# A minibinder for an Actinomadura CATRA-associated small protein

An arginine sat near the start of a long loop, just past an alanine-rich helix, in the site we examined. Our target was a CATRA-Associated Small Protein domain-containing protein from an unclassified Actinomadura. All structures and effects here came from computation, not from experiment.

The target sequence: MPSTAGPRRARRKADMVLREVPGRELPADAWPRVAELVEALGRALGGPDPDAVLRAAAGLAAASAPRVTRIRGGDPPVPCPPAVRERVNVLVHELSRWDEAPAVPGADGGAGPGFAPGGARER

The starting binder, 91 residues long: SRLEDDLLANLRTTTRNAFEKDPKALRKAMRAFDRAEKEARKRLAKGEDIRKVMRKFLRRLRRLLKKAGIDPKDIKAFMKKLRKQIRLVLD

Folding the sequences together gives this model.
């Protein structure tokens, strides 16, 4: 087991970061990059490497972090776009099903313990 | 290591985003970040523990931001965000 990230820990961090995204108000031009990073996290969650999940979650957290400086001018920050909110909700739901699933994966045996399943089944 | 490189890169992104709407503060914050990062990387190269290095990094960065004249309220909010990012990765 990699000492820096276990699969359950990486998924918890992903969950924490994802749940914060829908409540963000960010500059309009920040949302395309945030959307890309949500997708990158989704891909990492579907794969076998918990370190990739942690890296993607950390990258998303950095891109979606609230700004601290006062607005000098320019467009006001905007709420999370519906498409991004929908995608985040899907990923959060998949993560919650993983926490509820028994230790035995479906017929395919899964990619490895603790990673999101590649198939559509949840237990 | 990959973990150290990724952490510092994400903290740099957080710094750029935090001050992006104030060009003067952004320039000062990025210069302060570069100086603090250089020192942190030296300690990491010597094998110092990453948690200890990051505490020293935050202390140094805070001092540099204060010296640069960045608003104390912005420094406080910014440092809170960096600590959260570090805990996300290291905790």
């Amino acid at each position: 087991m990699p000492s820096t990230a276990g699969p359950r820990r990486a998924r918890r961090k992903a969950d924490m970061v994802l749940r914060e995204v829908p409540g963000r108000e960010l500059p309009a031009d920040a949302w395309p990059r945030v959307a890309e990073l949500v997708e990158a996290l989704g891909r990492a969650l579907g794969g076998p490497d918990p370190d990739a999940v942690l890296r993607a979650a950390a990258g998303l957290a950095a891109a979606s972090a609230p700004r601290v400086t006062r607005i000098r001018g320019g467009d006001p920050p905007v709420p999370c776009p519906p498409a991004v909110r929908e995608r985040v909700n899907v990923l959060v739901h998949e993560l919650s099903r993983w926490d509820e699933a028994p230790a035995v994966p479906g017929a395919d045996g899964g990619a490895g313990p603790g990673f999101a399943p590649g198939g559509a089944r949840e237990r | 290591s990959r973990l150290e490189d990724d952490l510092l890169a994400n903290l740099r992104t957080t710094t750029r985003n935090a001050f992006e709407k104030d060009p003067k503060a952004l320039r000062k914050a990025m210069r302060a970040f570069d100086r603090a990062e250089k020192e942190a990387r030296k300690r990491l190269a010597k094998g110092e523990d990453i948690r200890k290095v990051m505490r020293k990094f935050l202390r140094r960065l805070r001092r540099l931001l204060k010296k640069a004249g960045i608003d104390p309220k912005d420094i406080k909010a910014f440092m809170k965000k960096l600590r959260k990012q570090i805990r996300l990765v290291l905790d």

That arginine was the target's Arg67. The binder's first helix ran past the target's Arg55 and Ala62 toward it, while its fourth helix reached from Arg70 to Arg9. Each design was compared with the parent sequence, the best so far, and its changes were dropped unless I say otherwise.

## The fourth helix and the tip of the first

If the binder was given arginine in place of Lys84 and phenylalanine in place of Leu90, it was predicted to bind less strongly. Arginine kept the salt bridge to the target's Glu20 and no longer sat close to the like-charged Arg24, while position 90 still only grazed Arg9. These contacts did not explain the loss.

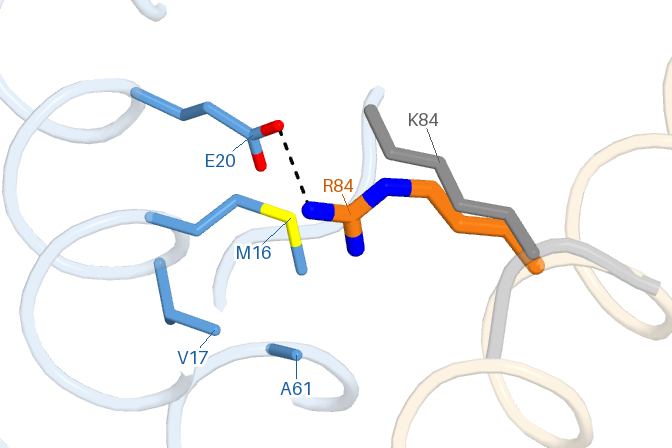
Arginine in place of Lys84 near the target's Val17 and Glu20, with the old side chain gray, the new one orange and target residues blue. These views use one predicted model apiece and draw its polar contacts as dashes; a bond that most other predictions lack is treated as absent in the text.

Asparagine in place of the binder's Phe19 greatly weakened predicted binding. The ring had rested against the target's Thr69, whereas asparagine found no lasting partner. The binder's Ala18 also left Val68, and its Lys21 left Pro27, suggesting that the ring helped seat this whole end of the first helix.

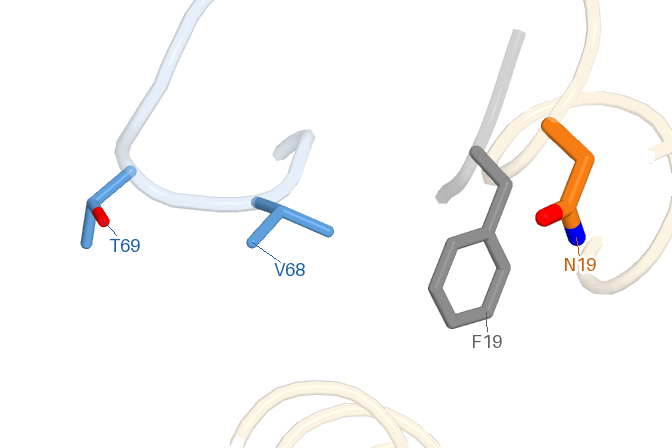
Asparagine in place of Phe19, beside the target's Val68 and Thr69.

With tryptophan in place of Pro23, the binder's modelled hold loosened. Neither residue, in the second helix, touched the target consistently. The binder's Asn17 gained a backbone hydrogen bond with Arg67, but its Asp6 lost a salt bridge to Arg55, so the bulky ring may have acted indirectly.

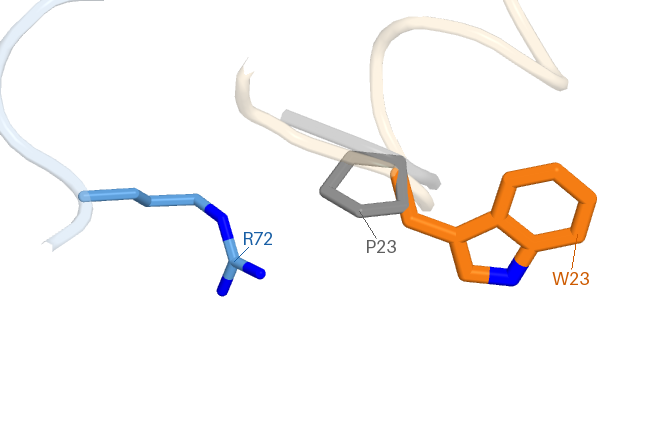
Tryptophan in place of Pro23, with the target's Arg72.

Computationally, the binder carrying leucine in place of Phe19 and asparagine in place of Lys84 bound much less favorably than the parent sequence. No reliable arrangement of the complex emerged. The ring against the target's Thr69 and the charge facing its Glu20 had gone together, so neither could be singled out.

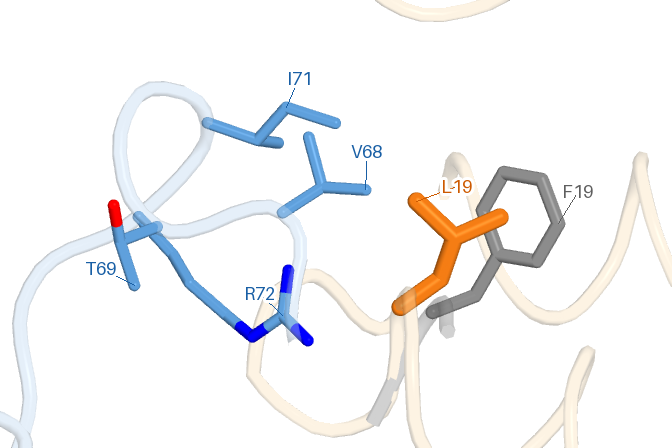
Leucine in place of Phe19, with the target's Val68, Thr69 and Ile71.

When tyrosine in place of Phe19 and glycine in place of Asp74 were introduced, the predicted complex was weaker. Tyrosine exchanged packing on the target's Thr69 for a backbone hydrogen bond, and glycine gave up the salt bridge to Arg70. The binder's Thr13 and Lys21 also lost their packing on Ala62 and Pro27. Either change could have been responsible.

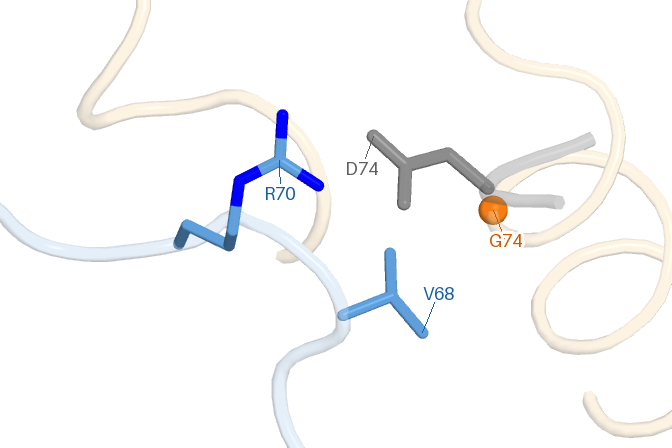
Glycine in place of Asp74, near the target's Val68 and Arg70.

## The chain ends and the edges of the site

If the binder had tryptophan in place of Val89, it was expected to bind far less strongly. Valine, late in the fourth helix, had made a backbone hydrogen bond with the target's Arg9. With tryptophan the binder could not be placed reliably, perhaps because the ring needed more room than was available.

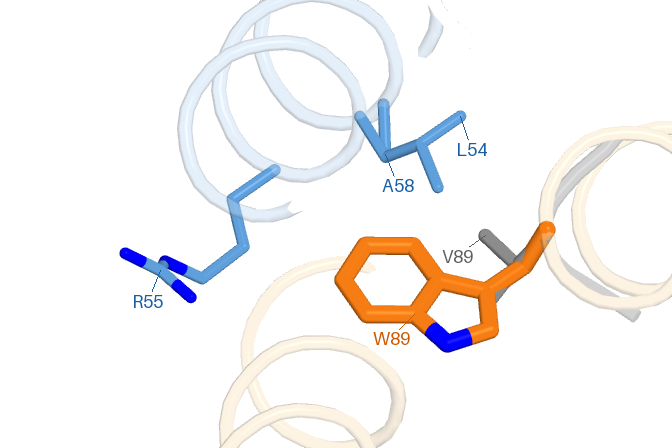
Tryptophan in place of Val89, with the target's Leu54, Arg55 and Ala58.

Phenylalanine in place of Leu3, together with glutamate in place of Asp22, weakened computed binding. Leucine had had no regular partner, but the ring reached the target's Met1 and Ser3. Glutamate lay against Thr69, which aspartate had only brushed. The added contacts gave no explanation for the decline.

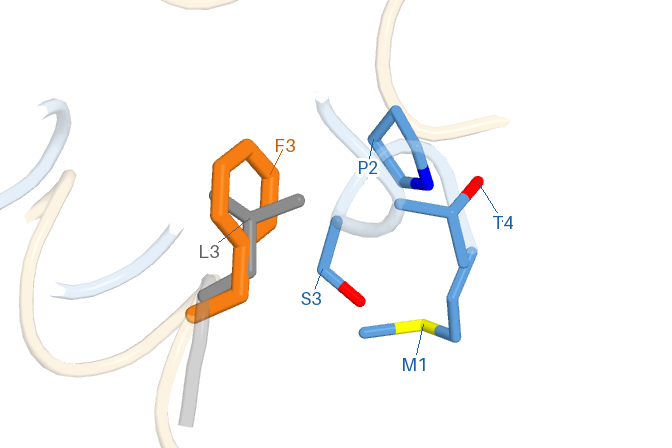
Phenylalanine in place of Leu3, beside the target's Met1 through Thr4.

With glutamate in place of Asp71, the predicted hold was essentially unchanged. Neither acid, in the binder's loop before the fourth helix, engaged the target steadily, so an extra methylene probably had little to affect.

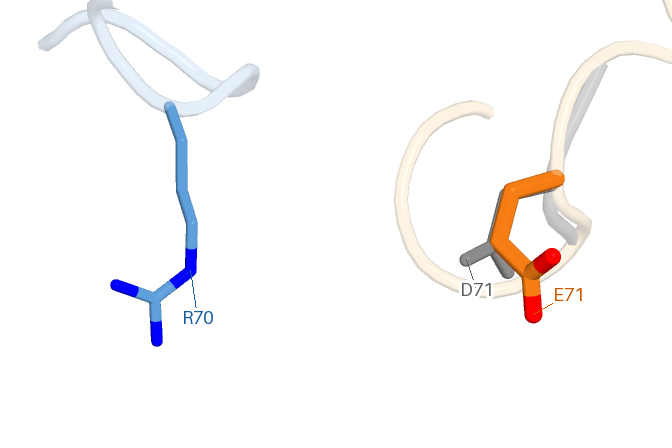
Glutamate in place of Asp71, with the target's Arg70.

In the calculations, the binder carrying phenylalanine in place of Leu3 and alanine in place of Leu90 bound very unfavorably beside the parent sequence. It had no dependable position on the target. Both leucines had made little or no contact, so they may have supported the binder's own fold, though their effects were not separated.

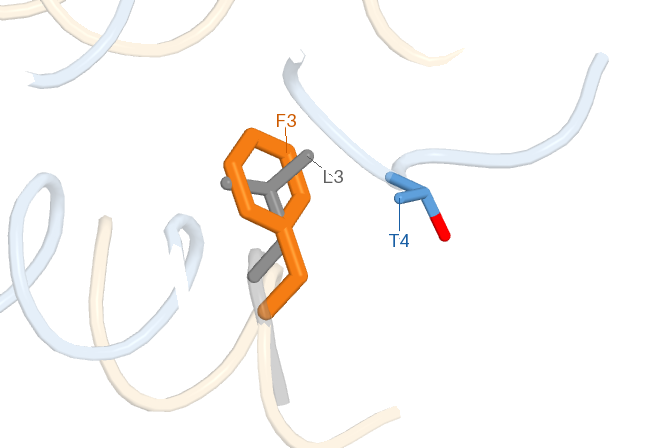
Phenylalanine in place of Leu3, with the target's Thr4.

## Around the target's Arg67

When lysine was introduced in place of the binder's Asn17, the modelled complex was far weaker. Asparagine had lain against the target's Arg67, and the variant yielded no trustworthy structure of the pair. A positive charge so near that arginine was plausibly repelled.

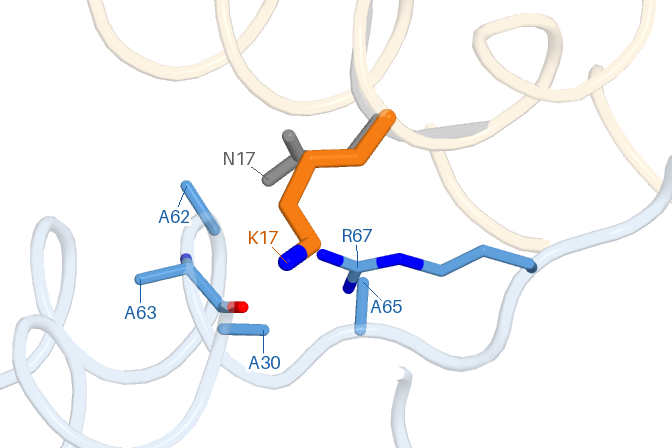
Lysine in place of Asn17, laid onto the earlier design's pose near the target's Ala62, Ala63 and Arg67.

If the binder had leucine in place of Pro23, it was predicted to bind about as strongly as before. Like proline, leucine made no persistent contact. Since tryptophan had fared worse here, the trouble then seemed to be that large ring rather than the loss of proline.

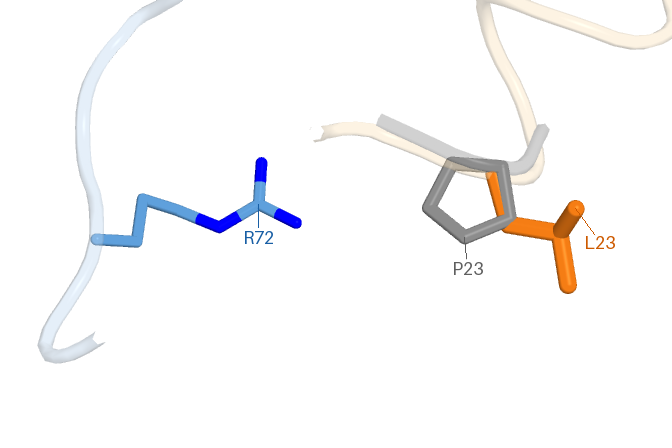
Leucine in place of Pro23, with the target's Arg72.

Methionine in place of the binder's Glu20 sharply weakened predicted binding. From the loop after the first helix, glutamate had formed a salt bridge with the target's Arg67. Methionine offered similar reach without the charge, and no convincing complex was found.

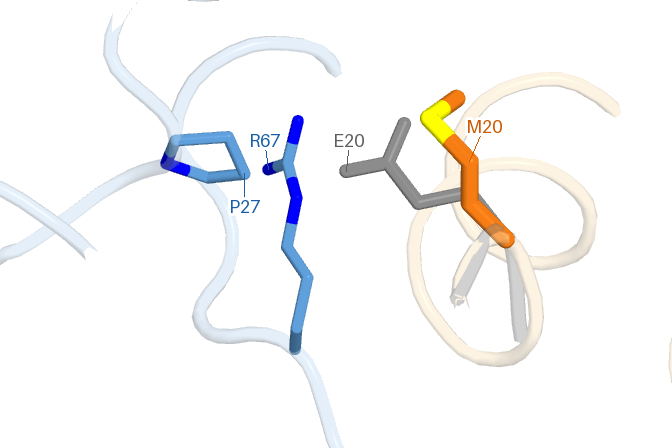
Methionine in place of the binder's Glu20, laid onto the earlier design's pose beside the target's Pro27 and Arg67.

With lysine in place of the binder's Glu20, the computed hold loosened greatly. This reversed the charge facing the target's Arg67 and again left the binder's placement uncertain. Because neutral methionine had also been costly, the missing salt bridge was a likelier common cause than repulsion.

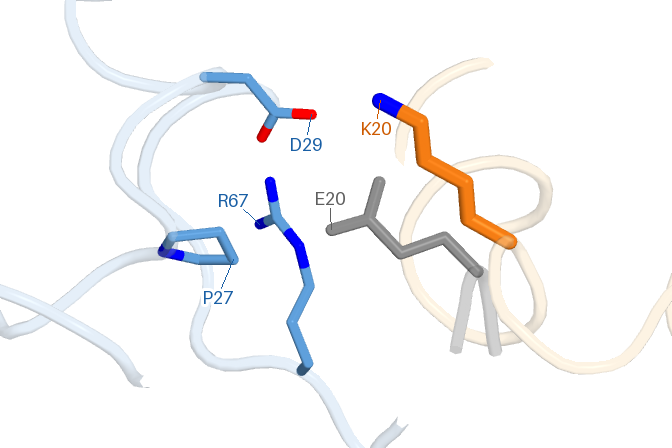
Lysine in place of the binder's Glu20, with the target's Pro27, Asp29 and Arg67.

## The tail, the first loop and the helical face

Computationally, the binder carrying histidine in place of Asp91 bound less favorably than the parent sequence. This terminal residue kept its backbone hydrogen bond with the target's Arg9, so the contacts offered no clear reason. An acid may simply have suited the positive surroundings of Arg9 and Lys13.

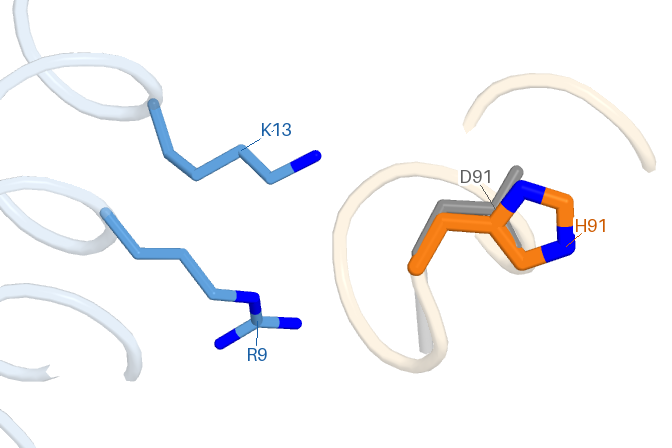
Histidine in place of Asp91, near the target's Arg9 and Lys13.

When glutamine was introduced in place of the binder's Lys21, the predicted complex was tighter. Lysine had touched the target's Pro27 and Ile71, and glutamine kept only Ile71. The gain may therefore have come from removing a positive charge beside an arginine-rich loop. This design became the parent sequence.

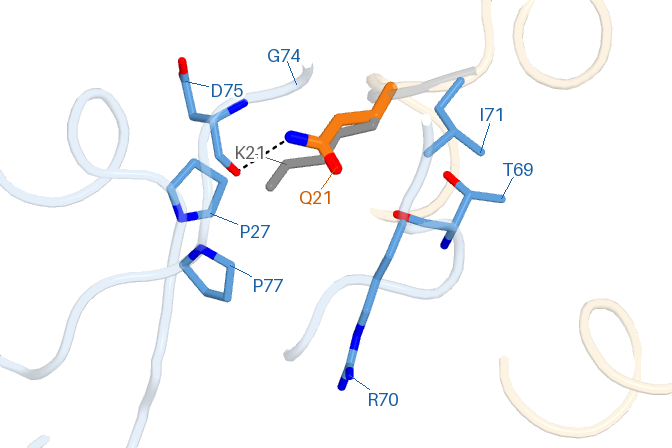
Glutamine in place of Lys21, with the target's Pro27, Arg70, Ile71 and Asp75.

If the binder also had isoleucine in place of Thr14 and valine in place of Leu61, it was expected to bind much more strongly. Threonine had only skimmed the target's Ala62 and Ala65, while isoleucine settled against Ala62, a good match of nonpolar surfaces. Position 61, in the third helix, stayed out of steady contact. The binder's Leu88 gained a backbone hydrogen bond with Lys13, although its Ala18 and Phe19 lost their contacts with Thr69. Isoleucine offered the more direct explanation, but was never tested alone. Both changes entered the parent sequence.

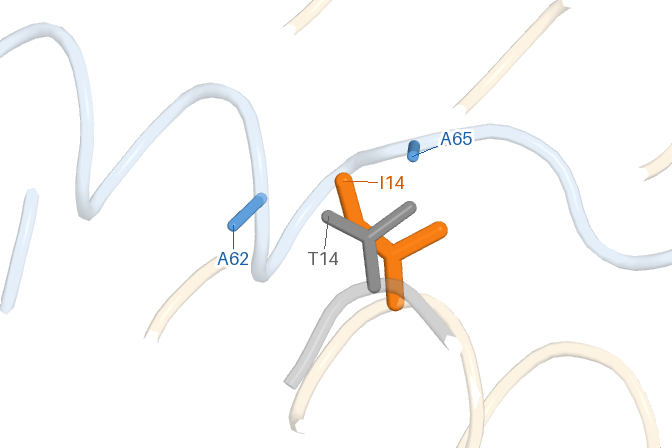
Isoleucine in place of Thr14, by the target's Ala62 and Ala65.

Proline in place of Asn10, with phenylalanine in place of Lys84, severely weakened modelled binding. Asparagine had packed against the target's Ala62, which proline scarcely reached, and phenylalanine traded the salt bridge to the target's Glu20 for contact with Met16. The binder's Arg2 also left Arg55, while its Ala18 regained hydrogen bonds to Thr69. Proline lacks a backbone amide hydrogen and may have distorted the first helix, but the lost charge could also have mattered.

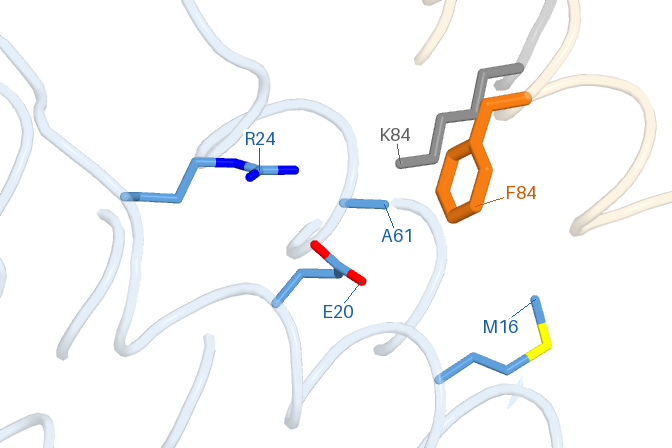
Phenylalanine in place of Lys84, with the target's Met16, Glu20 and Arg24.

With isoleucine in place of Asn17 and tyrosine in place of Gln21, the predicted hold stayed about the same. Isoleucine kept contact with the target's Arg67 and added Ala63. In the current parent sequence, glutamine lay against Arg70 and hydrogen-bonded to the backbone of Asp75; tyrosine instead met Pro27, Arg67 and Ile71. The binder's Ala18 and Asp22 also picked up contacts with Thr69. Gains and losses may have cancelled, and neither change was kept.

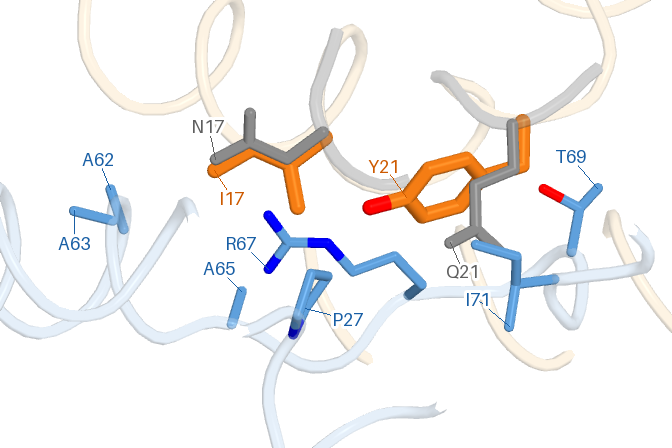
Isoleucine in place of Asn17 and tyrosine in place of Gln21, with the target's Pro27, Ala63, Arg67 and Ile71.

Computationally, the binder carrying lysine in place of Asp6 bound unfavorably compared with the parent sequence. The starting salt bridge to the target's Arg55 had by now faded to a glancing contact, and lysine came no more firmly into touch. Repulsion across that gap was a possible cause.

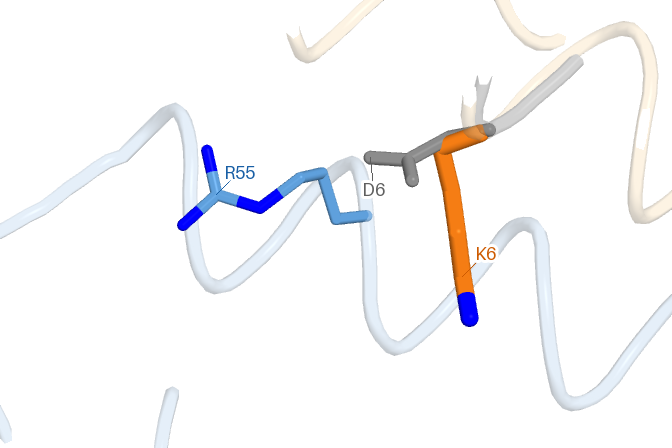
Lysine in place of Asp6, near the target's Arg55.

## The whole interface

The best design carried isoleucine in place of Thr14, glutamine in place of Lys21 and valine in place of Leu61. It was predicted to bind far better than the start, with a confidently modelled interface.

Its sequence: SRLEDDLLANLRTITRNAFEQDPKALRKAMRAFDRAEKEARKRLAKGEDIRKVMRKFLRRVRRLLKKAGIDPKDIKAFMKKLRKQIRLVLD

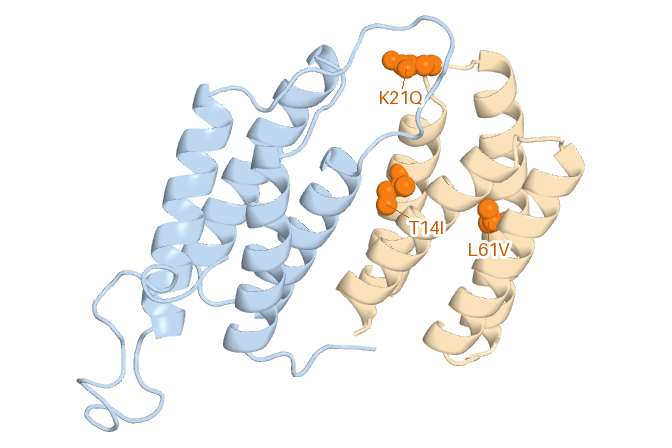
The final complex, with the target pale blue, the binder pale orange and side chains that differ from the start as orange spheres.

Around the target's arginine-rich loop, the predictions favored acidic or uncharged binder residues. Position 20 needed an acid facing Arg67, and Asp22 paired with Arg70 and Arg72 in the final model. Position 21 did better with glutamine than lysine, and position 17 accepted asparagine, or isoleucine when accompanied by the tyrosine at 21. No design that replaced Phe19 matched its parent sequence, although that ring ultimately lost its contact with Thr69.

Along the target's helices, the predictions favored close packing on Ala62 from binder positions 10, 13 and 14, probably with a nonpolar side chain at 14. The binder's Leu88 lay against Lys13, Val17 and Ala58, its Lys84 met the target's Glu20, and its Val89 and Asp91 made backbone hydrogen bonds with Arg9. The predictions argued against lysine at binder positions 6, 17, 20 and 21, tryptophan at 23 or 89, histidine at 91 and, less certainly, proline within the first helix.